# Mutating an antibody against lactoylglutathione lyase

The target is lactoylglutathione lyase from Pseudoalteromonas: MQVDDIPAFVPSKDYQQSQAFYKAFGFELTTVSEKLCLCESGECGFFLQDFYQPQLANNLMLQLSVLDIDEVYSQLHKLNDFNVKHSDITQQPWGKELNLCGPAGELWQIIEFF

The starting antibody Fv, with its heavy chain (HC) and light chain (LC) each numbered sequentially, is: VH: QVQLVQSGAEVKKPGASVKVSCKASGYNFTDYFISWVRQAPGQGLEWMGVIQNDDRIMYAQKLQGRVTMTTDTSTSTAYMELRSLRSDDTAVYYCARDNMLYLDVWGQGTTVTVSS VL: DIQMTQSPSSLSASVGDRVTITCRASEDIFFKLSWYQQKPGKAPKLLIYAARLLHTGVPSRFSGSGSGTDFTLTISSLQPEDFATYYCQQSYESWTFGQGTKLEIK

Predicted structure:
């Protein structure tokens, strides 16, 4: 099997707020339709939907592998108006880790691997 | 079908060492961490440390200097060695598969008794 | 180390009851909290991870909630097979377990 891409679909509760958050966080946003956009960083991406179900949003967890977690923390620390929460950086056996709860409640495990 | 099978019970004297093995099957051993957790009689669970492939290791601070964790990838086996045993090291020792989120598959436990 | 304190230490309940067990962390652990069930003579079994996510095969009567320092495990309608000891565990920093909550039949 040769796969070209497998982007997840991430819900939003306030679509405009979620778009603004992911753009400020560092993703490039491309409109796909009035209710869907593509969020990309490098060769990775996911779809952001104007669609909300609590059962979907509160049971979604994604991992974001990053090259410089201190830079990511610095970006997140400045973002106050988006209904997000993030942890401090912690040391784990696999690397440095930062936890993020996104605007719709979606969970992100952000890791800079050793 | 994922299994962790541990070595048998051990009886040791204070000052000795014990090495417990944990043989994995049904998955790609090198893709996961193995955590070690112990439980003294009538007590709760105590995390001891975690290892992947001998190069990603973290020990519980209270056991630092007394515990060594290793793996043998050719046999899909993890090992935990506890040195300078004391009577309060008497416990059931568990290994568990660790996927960086939780401990999903546990071994059957190995009883280690330290008595004079 | 981050201390995890469970309440109550034990409780008695009847089949069909709604049961709530709490876990408090000494520091903010964000959502890095798991719940385990252990029956006598057996290894623990994972129920909940990331405070609220149900592990595969766990009955839907189990649910988890909370973030930061205060966490709750709820069993909505207690079944005979649910009598066990329950442990919370933080994985934010250097992993520690709560002292356990023993759930007994009334």
């Amino acid at each position: 099997m040769q796969v070209d891409d497998i982007p997840a679909f991430v819900p939003s509760k306030d679509y405009q707020q979620s778009q603004a958050f992911y753009k400020a966080f560092g993703f490039e946003l491309t409109t796909v339709s009035e209710k869907l956009c593509l969020c990309e960083s490098g060769e990775c991406g996911f779809f952001l939907q104007d669609f909300y179900q609590p059962q979907l949003a509160n049971n979604l967890m994604l991992q974001l592998s990053v090259l410089d977690i201190d830079e990511v923390y610095s970006q997140l620390h400045k973002l106050n108006d988006f209904n997000v929460k993030h942890s401090d950086i912690t040391q784990q056996p696999w690397g440095k880790e930062l936890n993020l709860c996104g605007p719709a409640g979606e969970l992100w495990q952000i890791i800079e691997f050793f | 079908q994922v299994q962790l099978v541990q070595s048998g019970a051990e009886v040791k004297k204070p000052g000795a060492s014990v090495k417990v093995s944990c043989k994995a099957s049904g998955y790609n051993f090198t893709d996961y961490f193995i955590s070690w957790v112990r439980q003294a009689p009538g007590q709760g669970l105590e995390w001891m440390g975690v290892i992947q492939n001998d190069d990603r290791i973290m020990y519980a601070q209270k056991l630092q200097g007394r515990v060594t964790m290793t793996t043998d990838t050719s046999t899909s086996t993890a090992y935990m060695e506890l040195r300078s045993l004391r009577s309060d090291d008497t416990a059931v020792y568990y290994c568990a598969r660790d996927n960086m989120l939780y401990l999903d598959v546990w071994g059957q436990g190995t009883t280690v008794t330290v008595s004079s | 180390d981050i201390q995890m304190t469970q309440s109550p230490s034990s409780l008695s309940a009847s089949v069909g009851d709604r049961v709530t067990i709490t876990c408090r962390a000494s520091e903010d652990i964000f959502f890095k909290l798991s719940w385990y069930q252990q029956k006598p003579g057996k290894a623990p079994k994972l129920l909940i991870y990331a405070a609220r996510l149900l592990h595969t095969g766990v009955p839907s009567r189990f649910s988890g909630s909370g973030s930061g320092t205060d966490f709750t495990l709820t069993i909505s309608s207690l079944q005979p097979e649910d009598f066990a000891t329950y442990y919370c565990q933080q994985s934010y920093e250097s992993w520690t377990f709560g002292q356990g909550t023993k759930l007994e039949i009334k």

All structures and binding effects here come from a computer model, not from measurement.

## Trial 1

What happens when HC R56H, HC D98G and LC F30Y are combined? HC Arg56 grazes the target's Pro93, Trp94, Phe113 and Phe114, HC Asp98 brushes Trp94, and LC Phe30 covers the target's Lys85–Ser87 and Asn99–Cys101.

Computed binding goes up, and this variant becomes the incumbent, the best design so far. HC His56 settles against Phe114, HC Gly98 has no steady contact, and LC Tyr30 retains only Lys85–Ser87. The histidine's packing may help, but no mutation can be credited alone.

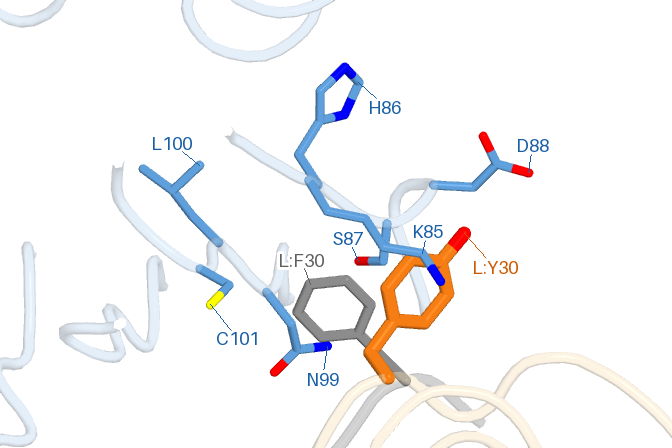
LC F30Y near Lys85–Asp88 and Asn99–Cys101, with the old side chain gray, the new one orange and target residues blue. In every panel, a dashed line is a polar contact in that particular model; a bond that most other predictions lack is treated as absent in the text.

## Trial 2

In CDR-L1, LC Lys32 forms a salt bridge with the target's Glu97 and rests on Asn99. How does LC K32M fare?

It is disfavored by the calculation. Methionine still reaches Asn99, but cannot pair with Glu97, so the lysine's charge probably matters.

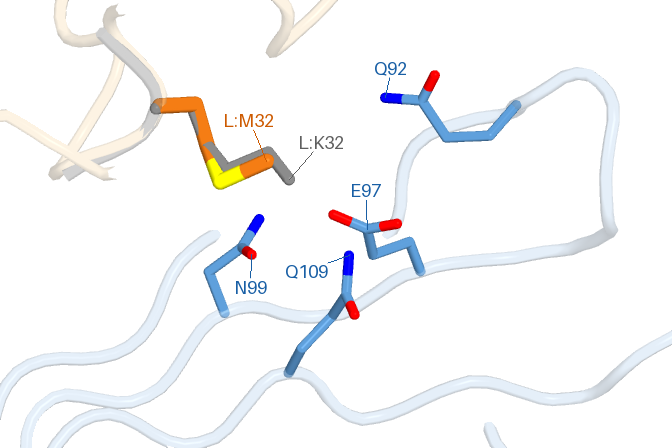
LC K32M with the target's Gln92, Glu97, Asn99 and Gln109.

## Trial 3

What do HC L101G, LC F31L and LC K32G do together? HC Leu101 touches the target's Met61, LC Phe31 lies against Met61, Asn99 and Leu107, and LC Lys32 pairs with Glu97.

Computed binding drops sharply, and the model cannot place the antibody reliably. Losing hydrophobic bulk and a salt bridge at once is a plausible cause.

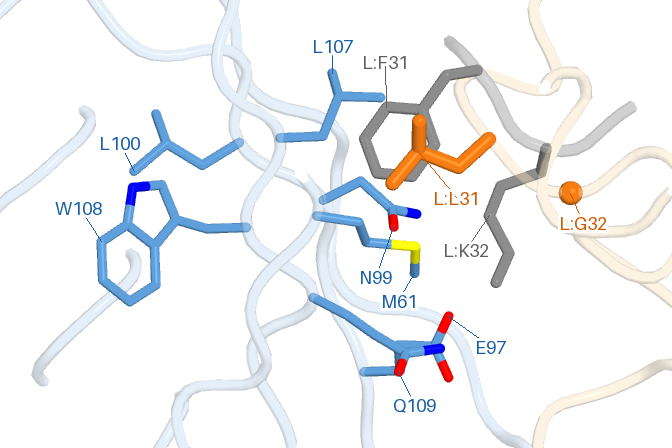
LC F31L and K32G near the target's Met61, Glu97, Asn99 and Leu107.

## Trial 4

LC Leu53, in CDR-L2, contacts the target's Asn59 and Met61. What is the effect of LC L53N?

The predicted effect is negative. Asparagine hydrogen-bonds to the Asn59 backbone but leaves Met61, which LC Ala50 now packs against. The new bond apparently does not repay the lost nonpolar contact.

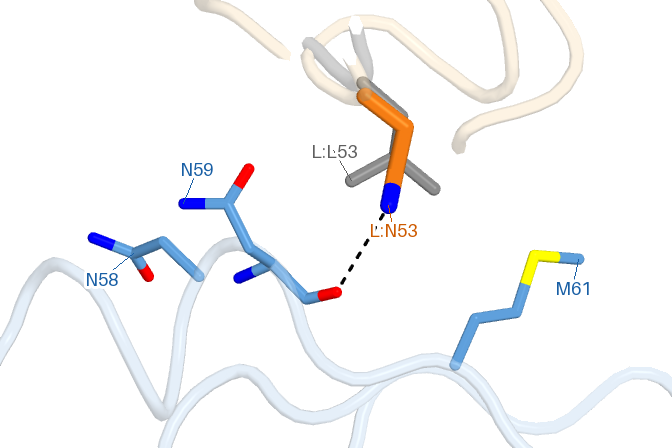
LC L53N beside the target's Asn58, Asn59 and Met61.

## Trial 5

LC Tyr30 sits on the target's Lys85–Ser87 loop. Which way does LC Y30I move the prediction?

It is predicted to boost binding and is carried forward. Isoleucine keeps the loop contacts and adds the target's Asn99 and Leu100, while LC Tyr92 gains a hydrogen bond to the Asp88 backbone. A compact, branched side chain may fit between loop and strand better than tyrosine.

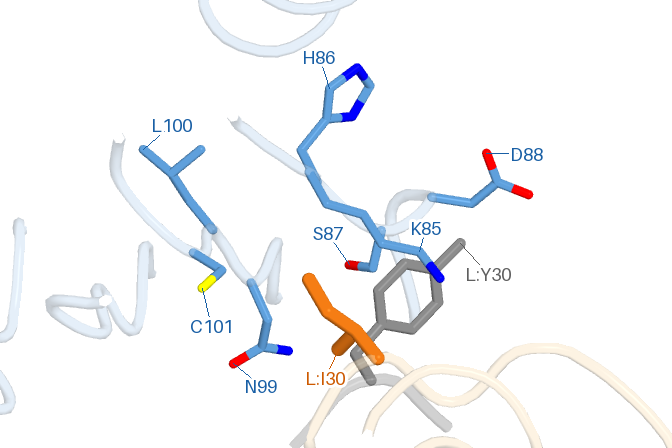
LC Y30I with the target's Lys85–Asp88 and Asn99–Cys101.

## Trial 6

What follows from LC F31G, at the ring that spans the target's Met61, Asn99 and Leu107?

The variant comes out far behind in the prediction, with no dependable binding arrangement. This lone mutation marks LC Phe31 as a likely anchor: glycine leaves a largely hydrophobic patch uncovered and may also loosen CDR-L1.

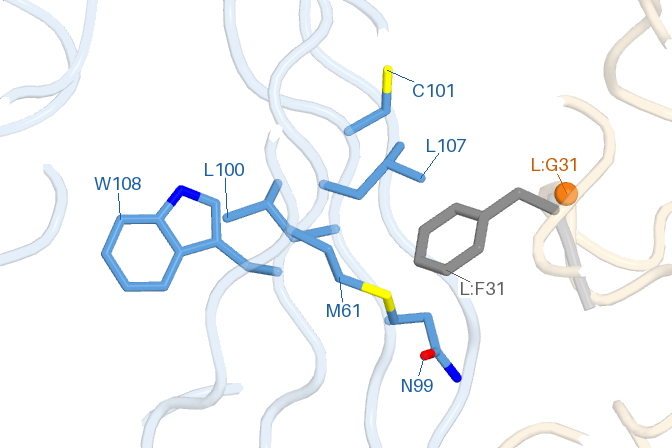
LC F31G, laid onto the earlier design's pose, near the target's Met61, Asn99 and Leu107.

## Trial 7

How do LC I30L, F31D and Y92F compare with the incumbent? LC Ile30 and Phe31 cover the target's Lys85–Ser87 loop and nearby strands. LC Tyr92 packs against Ser87 and Thr90 and hydrogen-bonds with Asp88, Thr90 and Gln92.

They are strongly disfavored by the calculation, and the complex becomes uncertain. Putting a charge beside Met61 and Leu107 could be costly, as could removing the tyrosine hydroxyl.

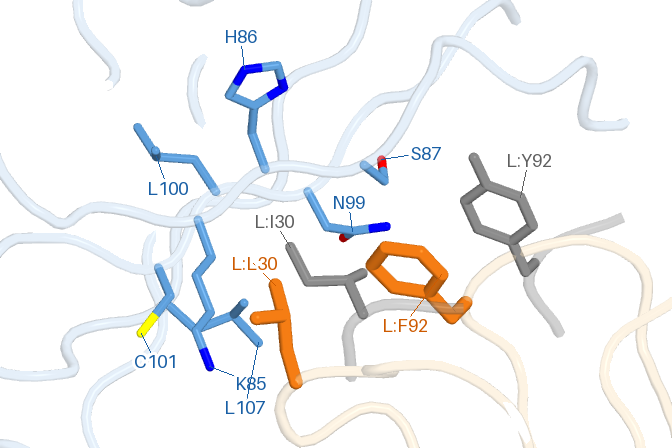
LC I30L and Y92F with the target's Lys85–Ser87, Asn99–Cys101 and Leu107.

## Trial 8

HC Met100, in CDR-H3, rests on the target's Trp94 and Phe113, and its backbone bonds to Gln109. What if HC M100L joins LC F31M and Y92F, which replace the rings on Met61 and Ser87 respectively?

The predicted effect is strongly negative, and no trustworthy pose emerges. All the replacements are hydrophobic, so shape or the missing hydroxyl may matter, though their effects cannot be separated.

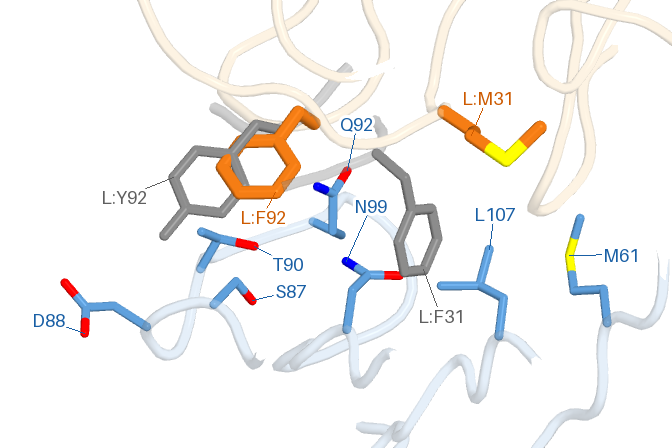
LC Y92F and F31M near the target's Met61, Ser87, Asp88, Thr90 and Leu107.

## Trial 9

Where do HC L101Q, LC I30V and LC L53Y lead? Both leucines touch the target's Met61, LC Leu53 also meets Asn59, and LC Ile30 spans Lys85–Ser87, Asn99 and Leu100.

Computed binding goes down steeply. HC Gln101 keeps Met61 and bonds to Gln109, while LC Tyr53 adds Asn58, Leu107 and a bond to the Leu60 backbone. LC Val30, however, holds only Ser87. That retreat, or the cost of burying polar groups, may outweigh the added contacts.

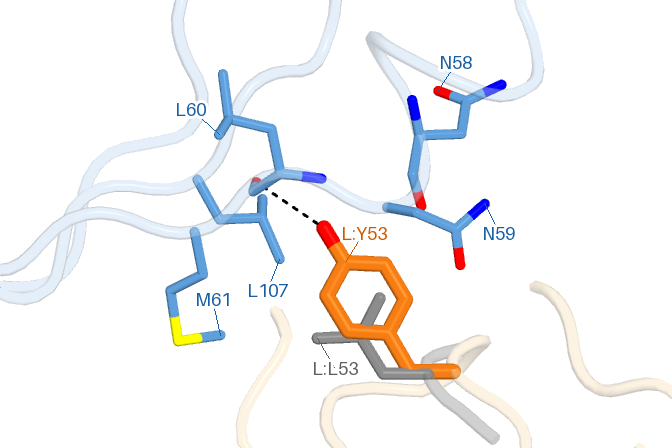
LC L53Y with the target's Asn58–Met61 and Leu107.

## Trial 10

HC Asp54, in CDR-H2, has no lasting contact with the target. Does HC D54E make a difference?

The prediction is essentially unchanged, and the incumbent stays. Glutamate carries the same charge and likewise finds no partner.

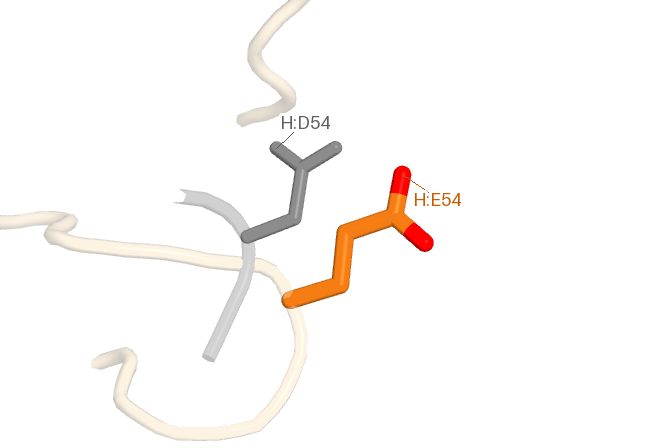
HC D54E, with no target residue close enough to be drawn.

## Trial 11

What comes of LC D28W, A50V and Y92R? LC Asp28 forms a salt bridge with the target's Lys85, LC Ala50 skims Met61 and Leu107, and LC Tyr92 lies along Ser87–Gln92.

They are predicted to diminish binding greatly, leaving the antibody's placement unresolved. Loss of the charge pair and the tyrosine ring could contribute, as could crowding by valine.

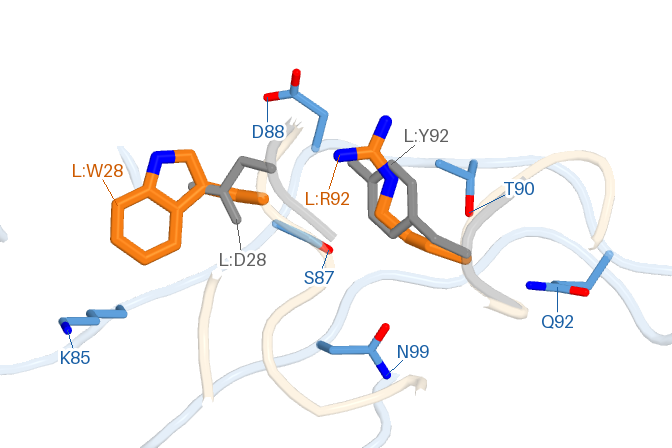
LC Y92R and D28W near the target's Lys85, Ser87, Asp88, Thr90 and Gln92.

## Trial 12

HC H56R and LC I30F restore starting residues, and HC N99G accompanies them. HC His56 touches the target's Phe114, LC Ile30 fits beside Lys85–Ser87, and HC Asn99 only brushes Trp94. How does this set do?

It lands far behind in the prediction. HC Arg56 meets Pro93 instead of Phe114, HC Gly99 still brushes Trp94, and LC Phe30 keeps the isoleucine's partners. The LC Asp28 salt bridge disappears. These shifts do not clearly explain so large a drop.

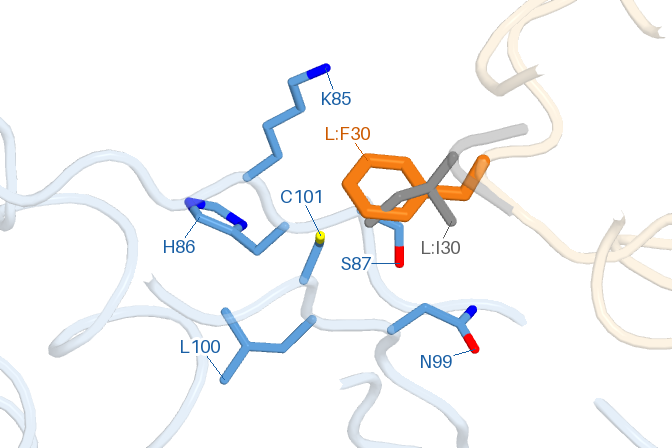
LC I30F with the target's Lys85–Ser87 and Asn99–Cys101.

## Trial 13

What is the result of HC Q52V, LC L53F and LC W95Y? HC Gln52 has no stable contact, LC Leu53 touches the target's Asn59 and Met61, and LC Trp95 bonds to Gln92 while packing on Pro93 and Trp94.

The calculation favors the set, making it the incumbent. HC Val52 reaches Pro93, and LC Phe53 extends to Leu60 and Leu107. LC Tyr95 keeps only the Gln92 bond. HC Phe33 leaves Pro93, and the backbones of LC Ser91 and Tyr92 lose bonds to Gln92 and Thr90, respectively. The new hydrophobic packing may outweigh these losses, but no mutation is isolated.

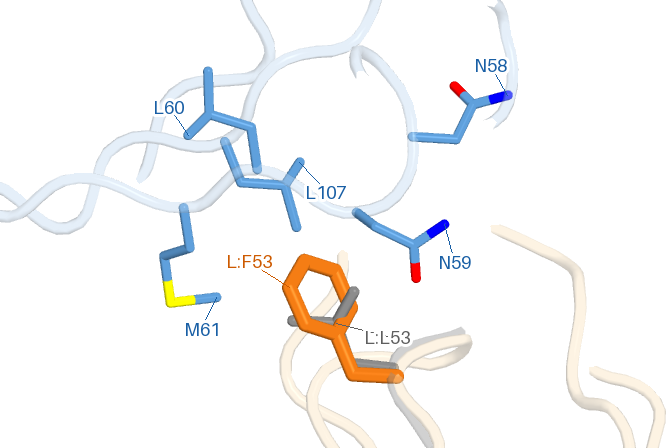
LC L53F against the target's Asn58–Met61 and Leu107.

## Trial 14

How do HC H56D, HC M100H and LC A50I perform? HC His56 contacts the target's Phe114, HC Met100 lies on Trp94 and Phe113, and LC Ala50 grazes Met61 and Leu107.

Computed binding falls a long way, with no convincing pose. More polar side chains may suit the aromatic patch poorly, and isoleucine may not fit where alanine does.

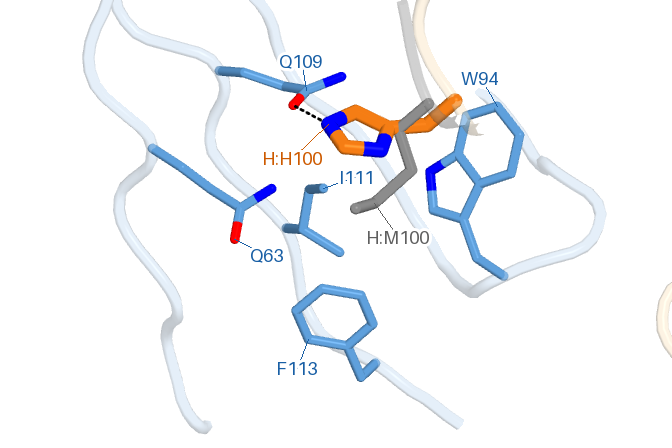
HC M100H near the target's Trp94, Gln109, Ile111 and Phe113.

## Trial 15

LC Asp28 pairs with the target's Lys85, LC Ile30 packs against Lys85–Ser87 and Asn99–Cys101, and LC Glu93 has no steady partner. What do LC D28G, I30L and E93S bring?

The variant comes out behind in the prediction, so the incumbent stands. LC Gly28 loses the salt bridge, LC Leu30 gives up Ser87, and LC Ser93 remains unengaged. Either lost contact could be responsible.

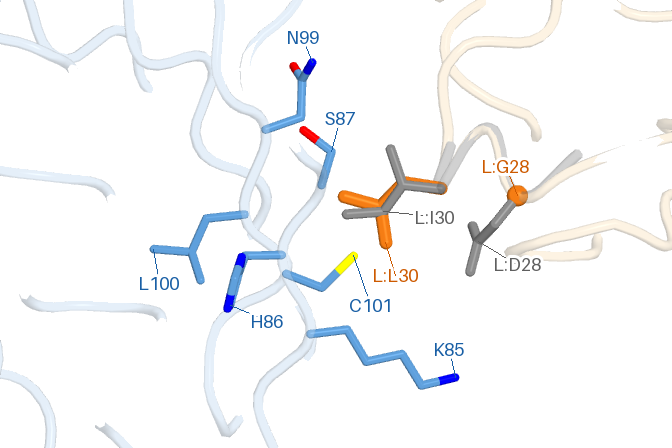
LC I30L and D28G with the target's Lys85–Ser87 and Asn99–Cys101.

## The final design

The overall best comes from trial 13 and carries HC Q52V, R56H and D98G with LC F30I, L53F and W95Y. Its interface is confidently modelled, and its predicted binding far exceeds the starting design's.

Its sequence is: VH: QVQLVQSGAEVKKPGASVKVSCKASGYNFTDYFISWVRQAPGQGLEWMGVIVNDDHIMYAQKLQGRVTMTTDTSTSTAYMELRSLRSDDTAVYYCARGNMLYLDVWGQGTTVTVSS VL: DIQMTQSPSSLSASVGDRVTITCRASEDIIFKLSWYQQKPGKAPKLLIYAARFLHTGVPSRFSGSGSGTDFTLTISSLQPEDFATYYCQQSYESYTFGQGTKLEIK

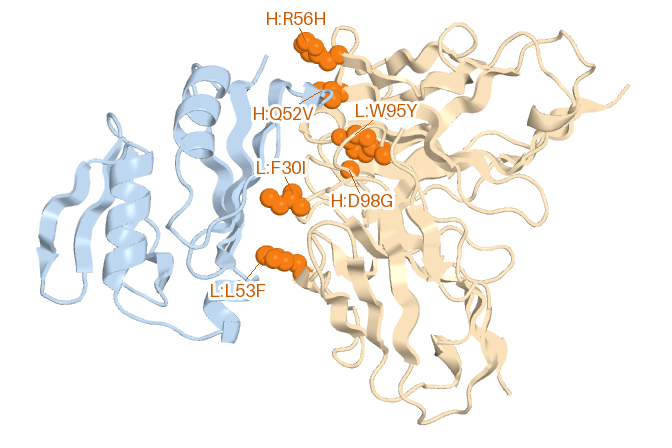
The final complex, with the target pale blue, the binder pale orange and side chains that differ from the start as orange spheres.

## What this target wants

The predictions favor hydrophobic cover over the target's Met61 and Leu107. LC Phe31 appears central, since every variant replacing it fares much worse. LC position 53 seems to prefer a nonpolar side chain, with HC Leu101 also covering Met61. Beside Lys85–Ser87, isoleucine is favored over tyrosine at LC position 30.

A positive charge at LC position 32 is favored opposite Glu97. With evidence only from combined mutations, the predictions also support LC Asp28 opposite Lys85, LC Tyr92 along Ser87–Gln92, HC Met100 on Trp94 and Phe113, HC His56 on Phe114, and HC Val52 on Pro93.

They argue against shrinking these anchors, removing the salt bridges, or trading nonpolar packing near Met61 for a hydrogen bond.